Biochemist: The target is an MmcQ/YjbR family DNA-binding protein from Bacteroidales.

Target sequence: MNIEDVRLECVSCHPAVEETFPFDDTNLVMKIGGKMFALLPLDNPDTISLKCDPALAVELRERYAGINPAWHFNKVHWIQIDISSVPDDVIRAQVAMSFSLVADKLTRKAKASLGL

Starting minibinder: SELARRAEALKEIIKERGVELPAEILFNLYDYYEELEAEEEGEGEEKLSEEYLREIEEFLDEVERRIERWLNQ

The two are predicted to dock like this:
Amino acid sequence: MNIEDVRLECVSCHPAVEETFPFDDTNLVMKIGGKMFALLPLDNPDTISLKCDPALAVELRERYAGINPAWHFNKVHWIQIDISSVPDDVIRAQVAMSFSLVADKLTRKAKASLGL
Amino acid sequence: SELARRAEALKEIIKERGVELPAEILFNLYDYYEELEAEEEGEGEEKLSEEYLREIEEFLDEVERRIERWLNQ
């Protein structure tokens, strides 16, 4: 997959997904209910960051050389994925998982208003 | 919590003063703030561990150092 394929995967998670540029013009941040679930650096498009369960994050980093701790990120809850070396089905699964982790923690009122 | 208020204050200084930091650091600051805010509202399933709070505190210390360097140039 390339970065555009990942962008489309993120947007397809739900109609309420927002594409935002909160920090600059090149780092795309995907949000659901105002909460971040993906970072897509468009100017350096080899590596994305996704939220992940801590236990699964450890397992994925051991299994895939292209999955690393997000050292500049909260390394407990975020992983960095090299989208050129990690299998496409793994990337798609982790995009869906990141979305679900963030969406599930929204308030009940927010979920209802967003159709979640 | 005290850490949530620190994180919020740093976000405000960055915005008000136009401080330029790497996007990855800004992303992590906002993510830690979101987690601290969620715990404060009592919706989180568990309280954040002391070790994790120490990691957040060390990160906020680093953000403060970067802001200070940027403002002093």

The structures and binding effects we discuss are all computed, not measured.

Is the binder stronger with L to V at position 26 and D to R at position 31?

Structural biologist: No, it is predicted to be weaker. In the binder's second helix, L26 rests against target F23, and D31 hydrogen-bonds to target N74 and W78. The mutant cannot be placed reliably. A long, positive arginine may fit poorly near target K51, but either mutation could be responsible.

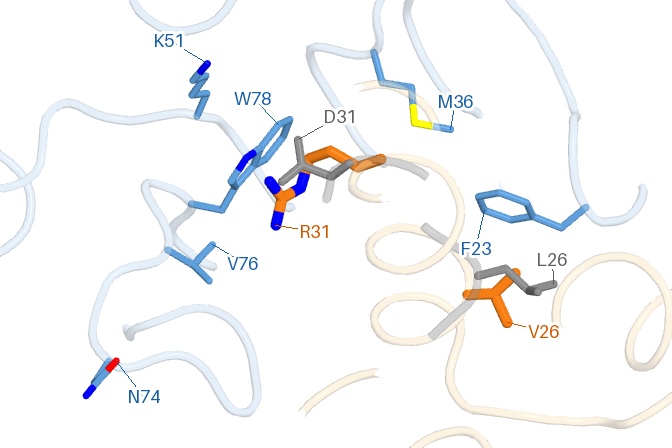
L to V at position 26 and D to R at position 31, old side chains gray and new ones orange, with target residues including F23, N74 and W78 in blue. Only one of the repeated predictions is pictured each time, with dashes for its possible hydrogen bonds; the text goes by what most predictions agree on, which may be fewer bonds.

Biochemist: Suppose we change Y to E at position 32. Would that be an upgrade?

Structural biologist: No, more of a wash in the predictions. Y32 touches target N74, whereas the glutamate forms a salt bridge with target K75. Binder D31 also loses its hydrogen bond to N74, so gains and losses may cancel.

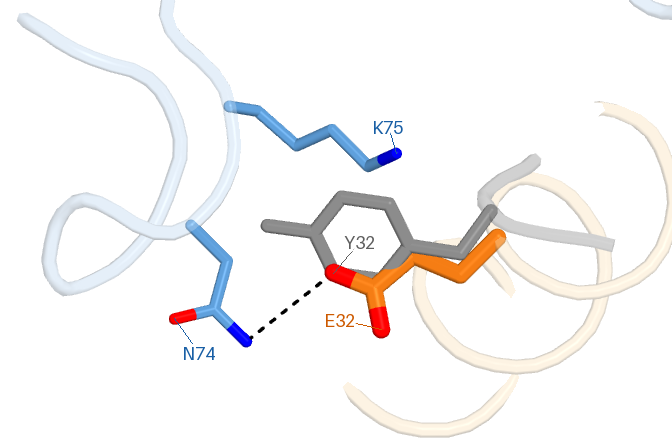
Y to E at position 32, with target N74 and K75.

Biochemist: What's the likely effect of E to D at position 34 with E to L at position 35?

Structural biologist: No real change is predicted. D34 stays against target K35 and adds a salt bridge to it, but uncharged L35 gives up the bridge to target K51.

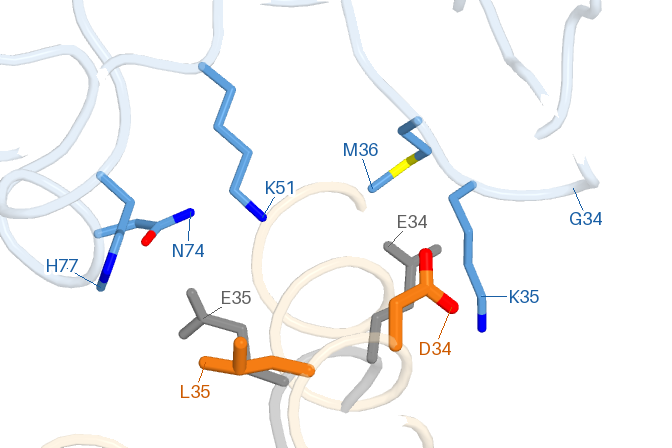
E to D at position 34 and E to L at position 35, near target K35 and K51.

Biochemist: Does Y to N at position 32 make a stronger binder?

Structural biologist: No, it is modelled as equivalent. The ring's contact with target N74 disappears, and asparagine finds no lasting partner. With glutamate also tolerated, this tyrosine seems dispensable.

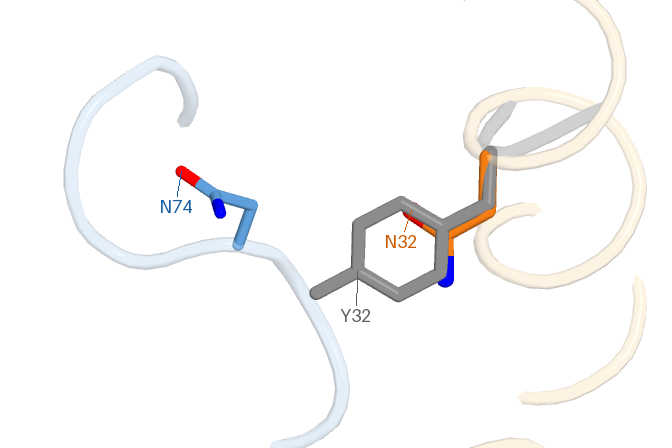
Y to N at position 32, beside target N74.

Biochemist: Would F to Y at position 27 be an upgrade?

Structural biologist: No, the prediction is a draw. F27 nestles among target F23, V29, M36, L39 and W78, a hydrophobic patch. Tyrosine keeps F23 and L39, trades the others for target H72 and F73, and hydrogen-bonds to target N27, which may compensate.

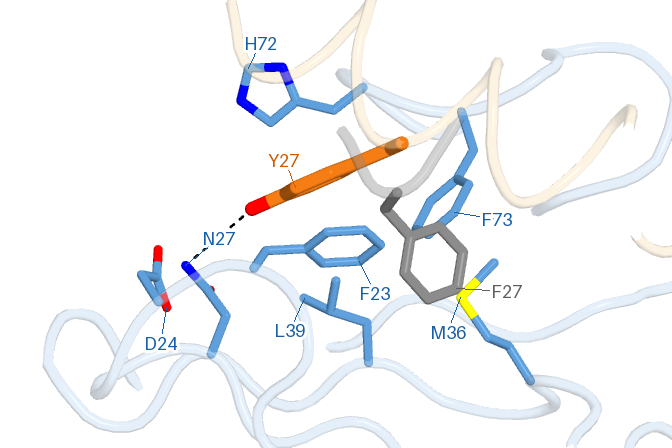
F to Y at position 27, among target F23, N27, L39 and F73.

Biochemist: What should we expect from F to L at position 27 plus D to Y at position 31?

Structural biologist: A predicted loss in binding, with no dependable model of the complex. Leucine offers the hydrophobic patch less surface, and tyrosine may crowd the spot where D31 bonds to target N74 and W78. Their effects can't be separated.

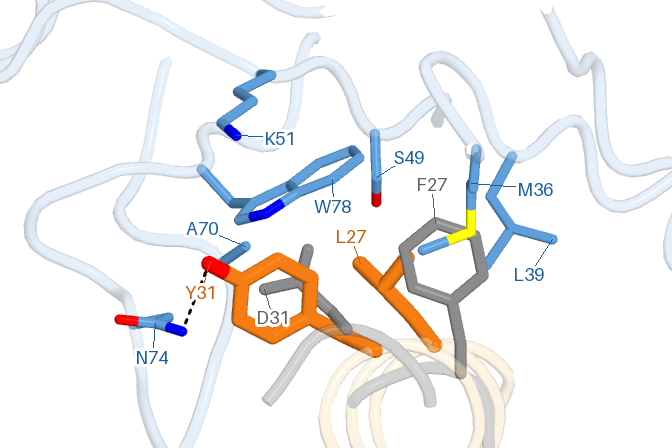
F to L at position 27 and D to Y at position 31, near target M36, N74 and W78.

Biochemist: Is the mutant with E to D at position 34 and E to F at position 46 stronger than the start?

Structural biologist: Yes, it is predicted to be stronger, and becomes the current lead. D34 keeps the contact with target K35 and adds a hydrogen bond to the target backbone at M36. In the binder's loop, E46 has no regular partner, but F46 lies against target K105, plausibly along the lysine's hydrocarbon stem. Binder D31 also gains a salt bridge to target K51. Neither mutation appears alone, so the credit stays with the pair.

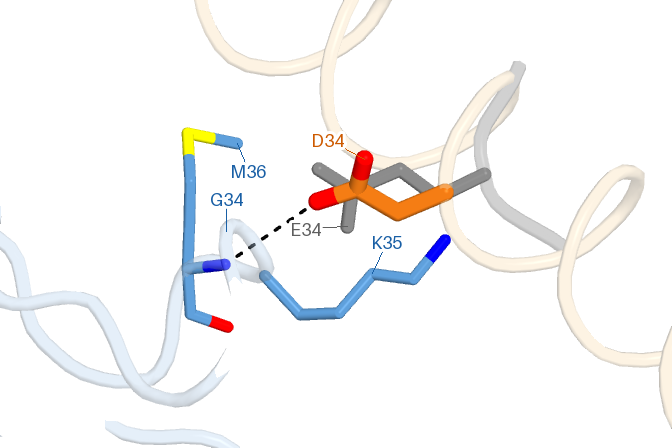
E to D at position 34, with target G34, K35 and M36.

Biochemist: Suppose we swap E to Q at position 55. Is that a step up?

Structural biologist: No, it is computed to match the current lead. E55, in the third helix, hydrogen-bonds to the backbone of target N74, while glutamine only grazes that residue. The bond apparently matters little.

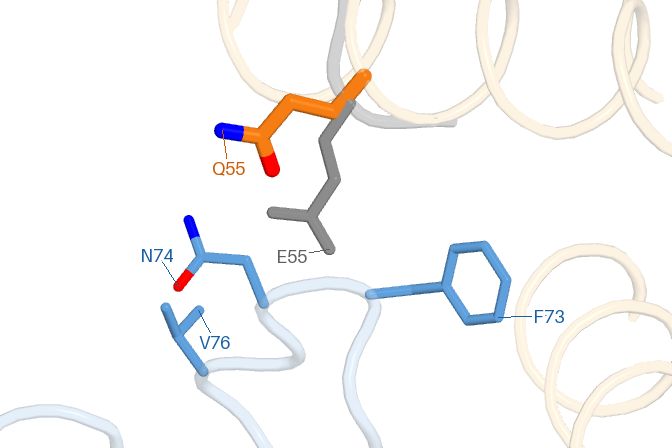
E to Q at position 55, near target F73, N74 and V76.

Biochemist: What's the likely effect of F to K at position 27 and Y to T at position 52?

Structural biologist: A large loss in predicted binding. K27 still reaches target F23 and L39 and picks up F73, but loses M36, W71 and W78. T52 loses the tyrosine's hydrogen bond to target N74 and its contact with target H77. Putting a charge in a greasy patch is probably costly, though both mutations may contribute.

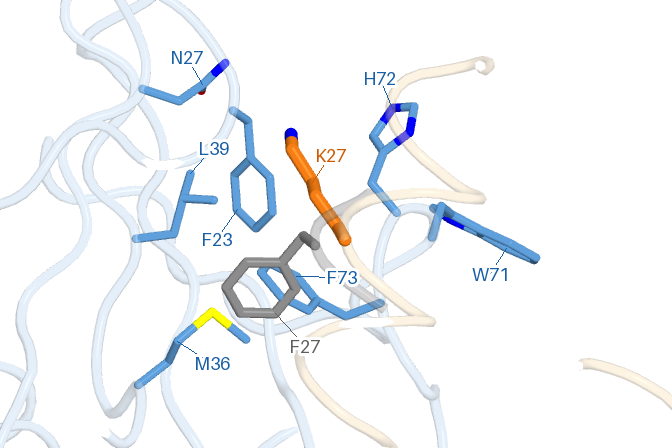
F to K at position 27, among target F23, M36, L39 and F73.

Biochemist: Do N to F at position 28 and D to V at position 34 give a stronger binder?

Structural biologist: No, the prediction is weaker. F28 trades a hydrogen bond to target N74 for packing against target A70, W71, N74 and W78. V34 still touches target K35 but cannot bond to the M36 backbone, and binder D31 and E37 lose their salt bridges. The added packing seems not to repay the lost polar interactions.

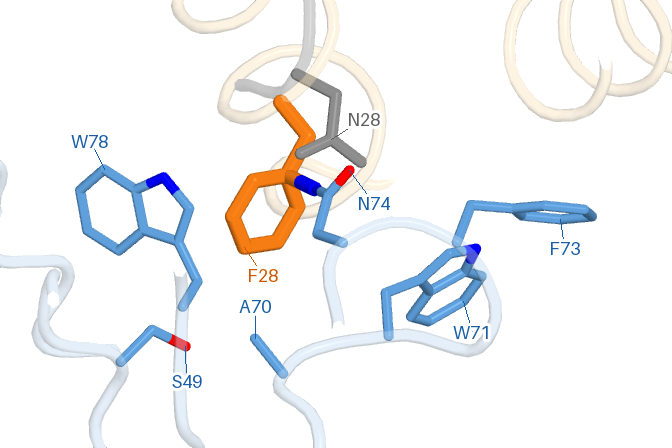
N to F at position 28, with target A70, W71, N74 and W78.

Biochemist: Would Y to H at position 30 with A to T at position 38 be an upgrade?

Structural biologist: Yes, a predicted upgrade, and both join the current lead. H30 touches target F23 and M36, just as tyrosine does. A38 only skims target K35 and K105, whereas the larger threonine settles against K105. Binder E41 also gains a salt bridge to K35. These additions may explain the gain, but neither mutation is isolated.

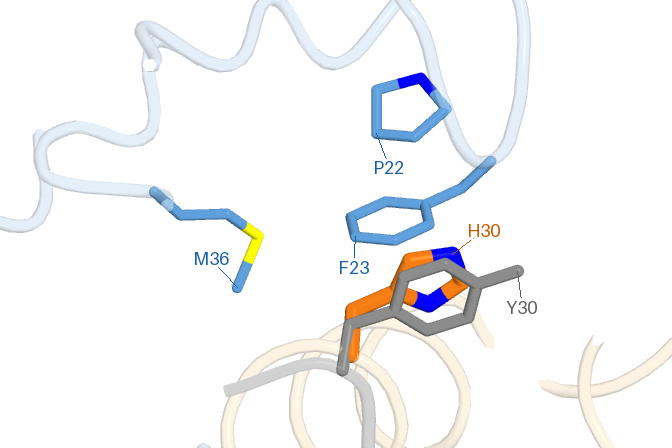
Y to H at position 30, beside target P22, F23 and M36.

Biochemist: What is likely to come of E to M at position 24 and E to D at position 35?

Structural biologist: No real change in modelled binding. Either residue at position 24 lies against target W71 and H72, and the shorter D35 preserves the salt bridge to target K51.

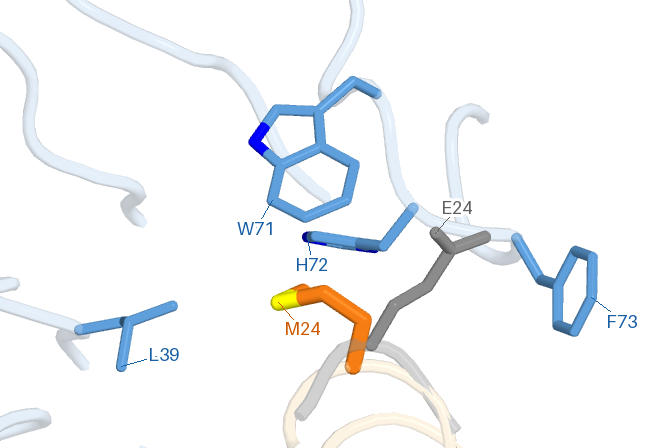
E to M at position 24, near target W71 and H72.

Biochemist: Is a mutant with F to Y at position 27 and D to Y at position 34 stronger?

Structural biologist: No, it is predicted to be far weaker. In the current lead, F27 occupies the hydrophobic patch and D34 bonds to the backbone of target M36; the mutant's placement is too uncertain to compare. Y27 is tolerated in the starting design, which casts suspicion on bulky Y34, although the background now differs.

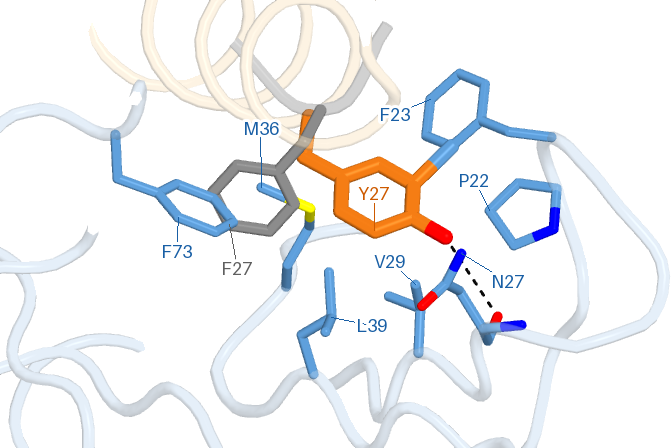
F to Y at position 27, among target F23, M36 and L39.

Biochemist: Suppose we change D to S at position 31. Is that an upgrade?

Structural biologist: Yes, the predictions make it one, and S31 enters the current lead. Serine gives up the salt bridge to target K51 but keeps the hydrogen bonds to target N74 and W78. Nearby, binder F27 gains contact with target W71, binder Y32 bonds to the N74 backbone, and binder E35 bonds to target H77. A smaller, neutral residue may let the helix seat better without burying a charge.

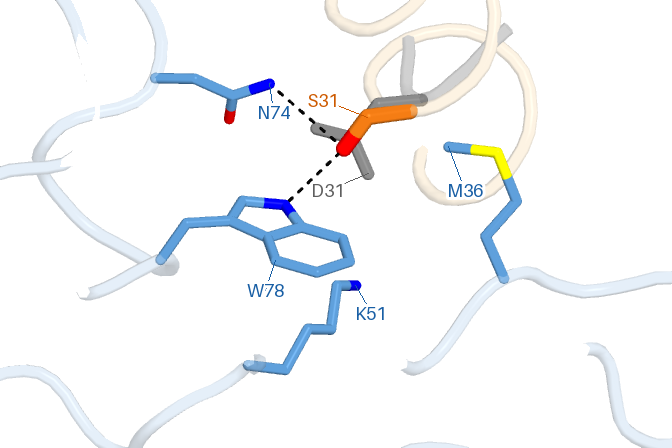
D to S at position 31, with target K51, N74 and W78.

Biochemist: What's the likely effect of E to I at position 55?

Structural biologist: Binding is expected to stay about the same. Here E55 merely brushes target N74 and V76, and isoleucine makes no persistent contact. As with glutamine, the position looks peripheral.

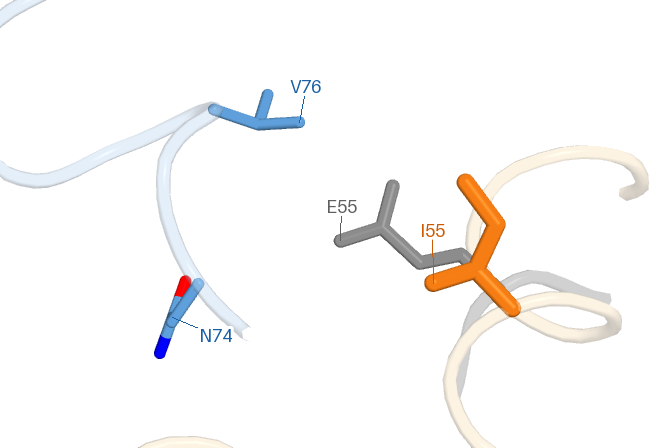
E to I at position 55, near target N74 and V76.

Biochemist: Does E to M at position 24, on its own, make a stronger binder?

Structural biologist: No, it is predicted to be weaker. E24 leans on target W71, while methionine makes only glancing contact with target L39 and W71, and binder F27 loses W71 too. The earlier mutant carrying M24 keeps its W71 contact and breaks even, so the effect may depend on the rest of the binder.

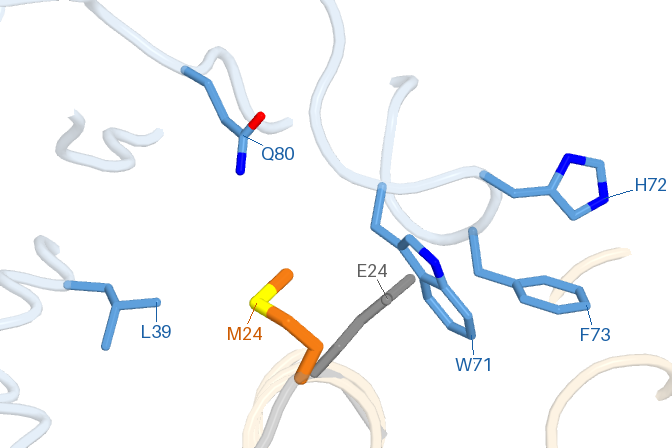
E to M at position 24, with target L39, W71 and H72.

Biochemist: Which design comes out best overall?

Structural biologist: The one carrying H30, S31, D34, T38 and F46. It is predicted to bind far better than the start, with a confidently modelled interface.

Final sequence: SELARRAEALKEIIKERGVELPAEILFNLHSYYDELETEEEGEGEFKLSEEYLREIEEFLDEVERRIERWLNQ

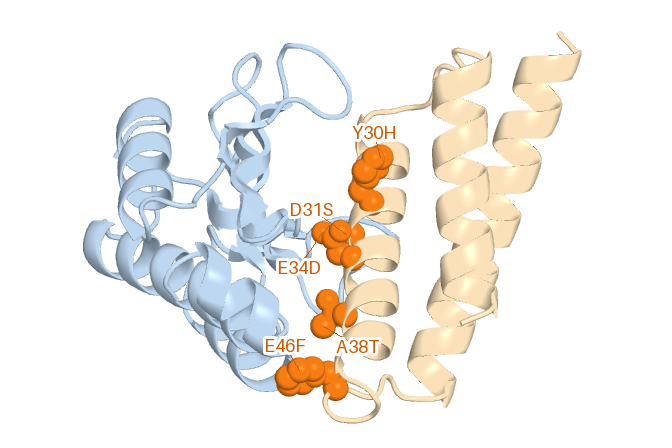
The final complex, with the target pale blue, the binder pale orange and side chains that differ from the start as orange spheres.

Biochemist: So what does this target want from a binder?

Structural biologist: The predictions favor a second helix with an aromatic ring at position 27 for the patch around target F23, M36, L39 and W78, flanked by binder L26 and H30. They prefer a small hydrogen-bonding residue at position 31, where serine is the only gain traced to a single mutation.

Around that core, the favored design has a short acid at position 34 for the target's M36 backbone, and acids at 35, 37 and 41 facing target K51 and K35. Binder T38 and F46 meet target K105, while binder N28 and Y52 hydrogen-bond to target N74. Positions 32 and 55 tolerate the changes tried.

The predictions disfavor methionine at 24 in the final design. They also caution against lysine or leucine at 27, bulky residues at 31, and valine or tyrosine at 34, though those warnings all come from paired mutations.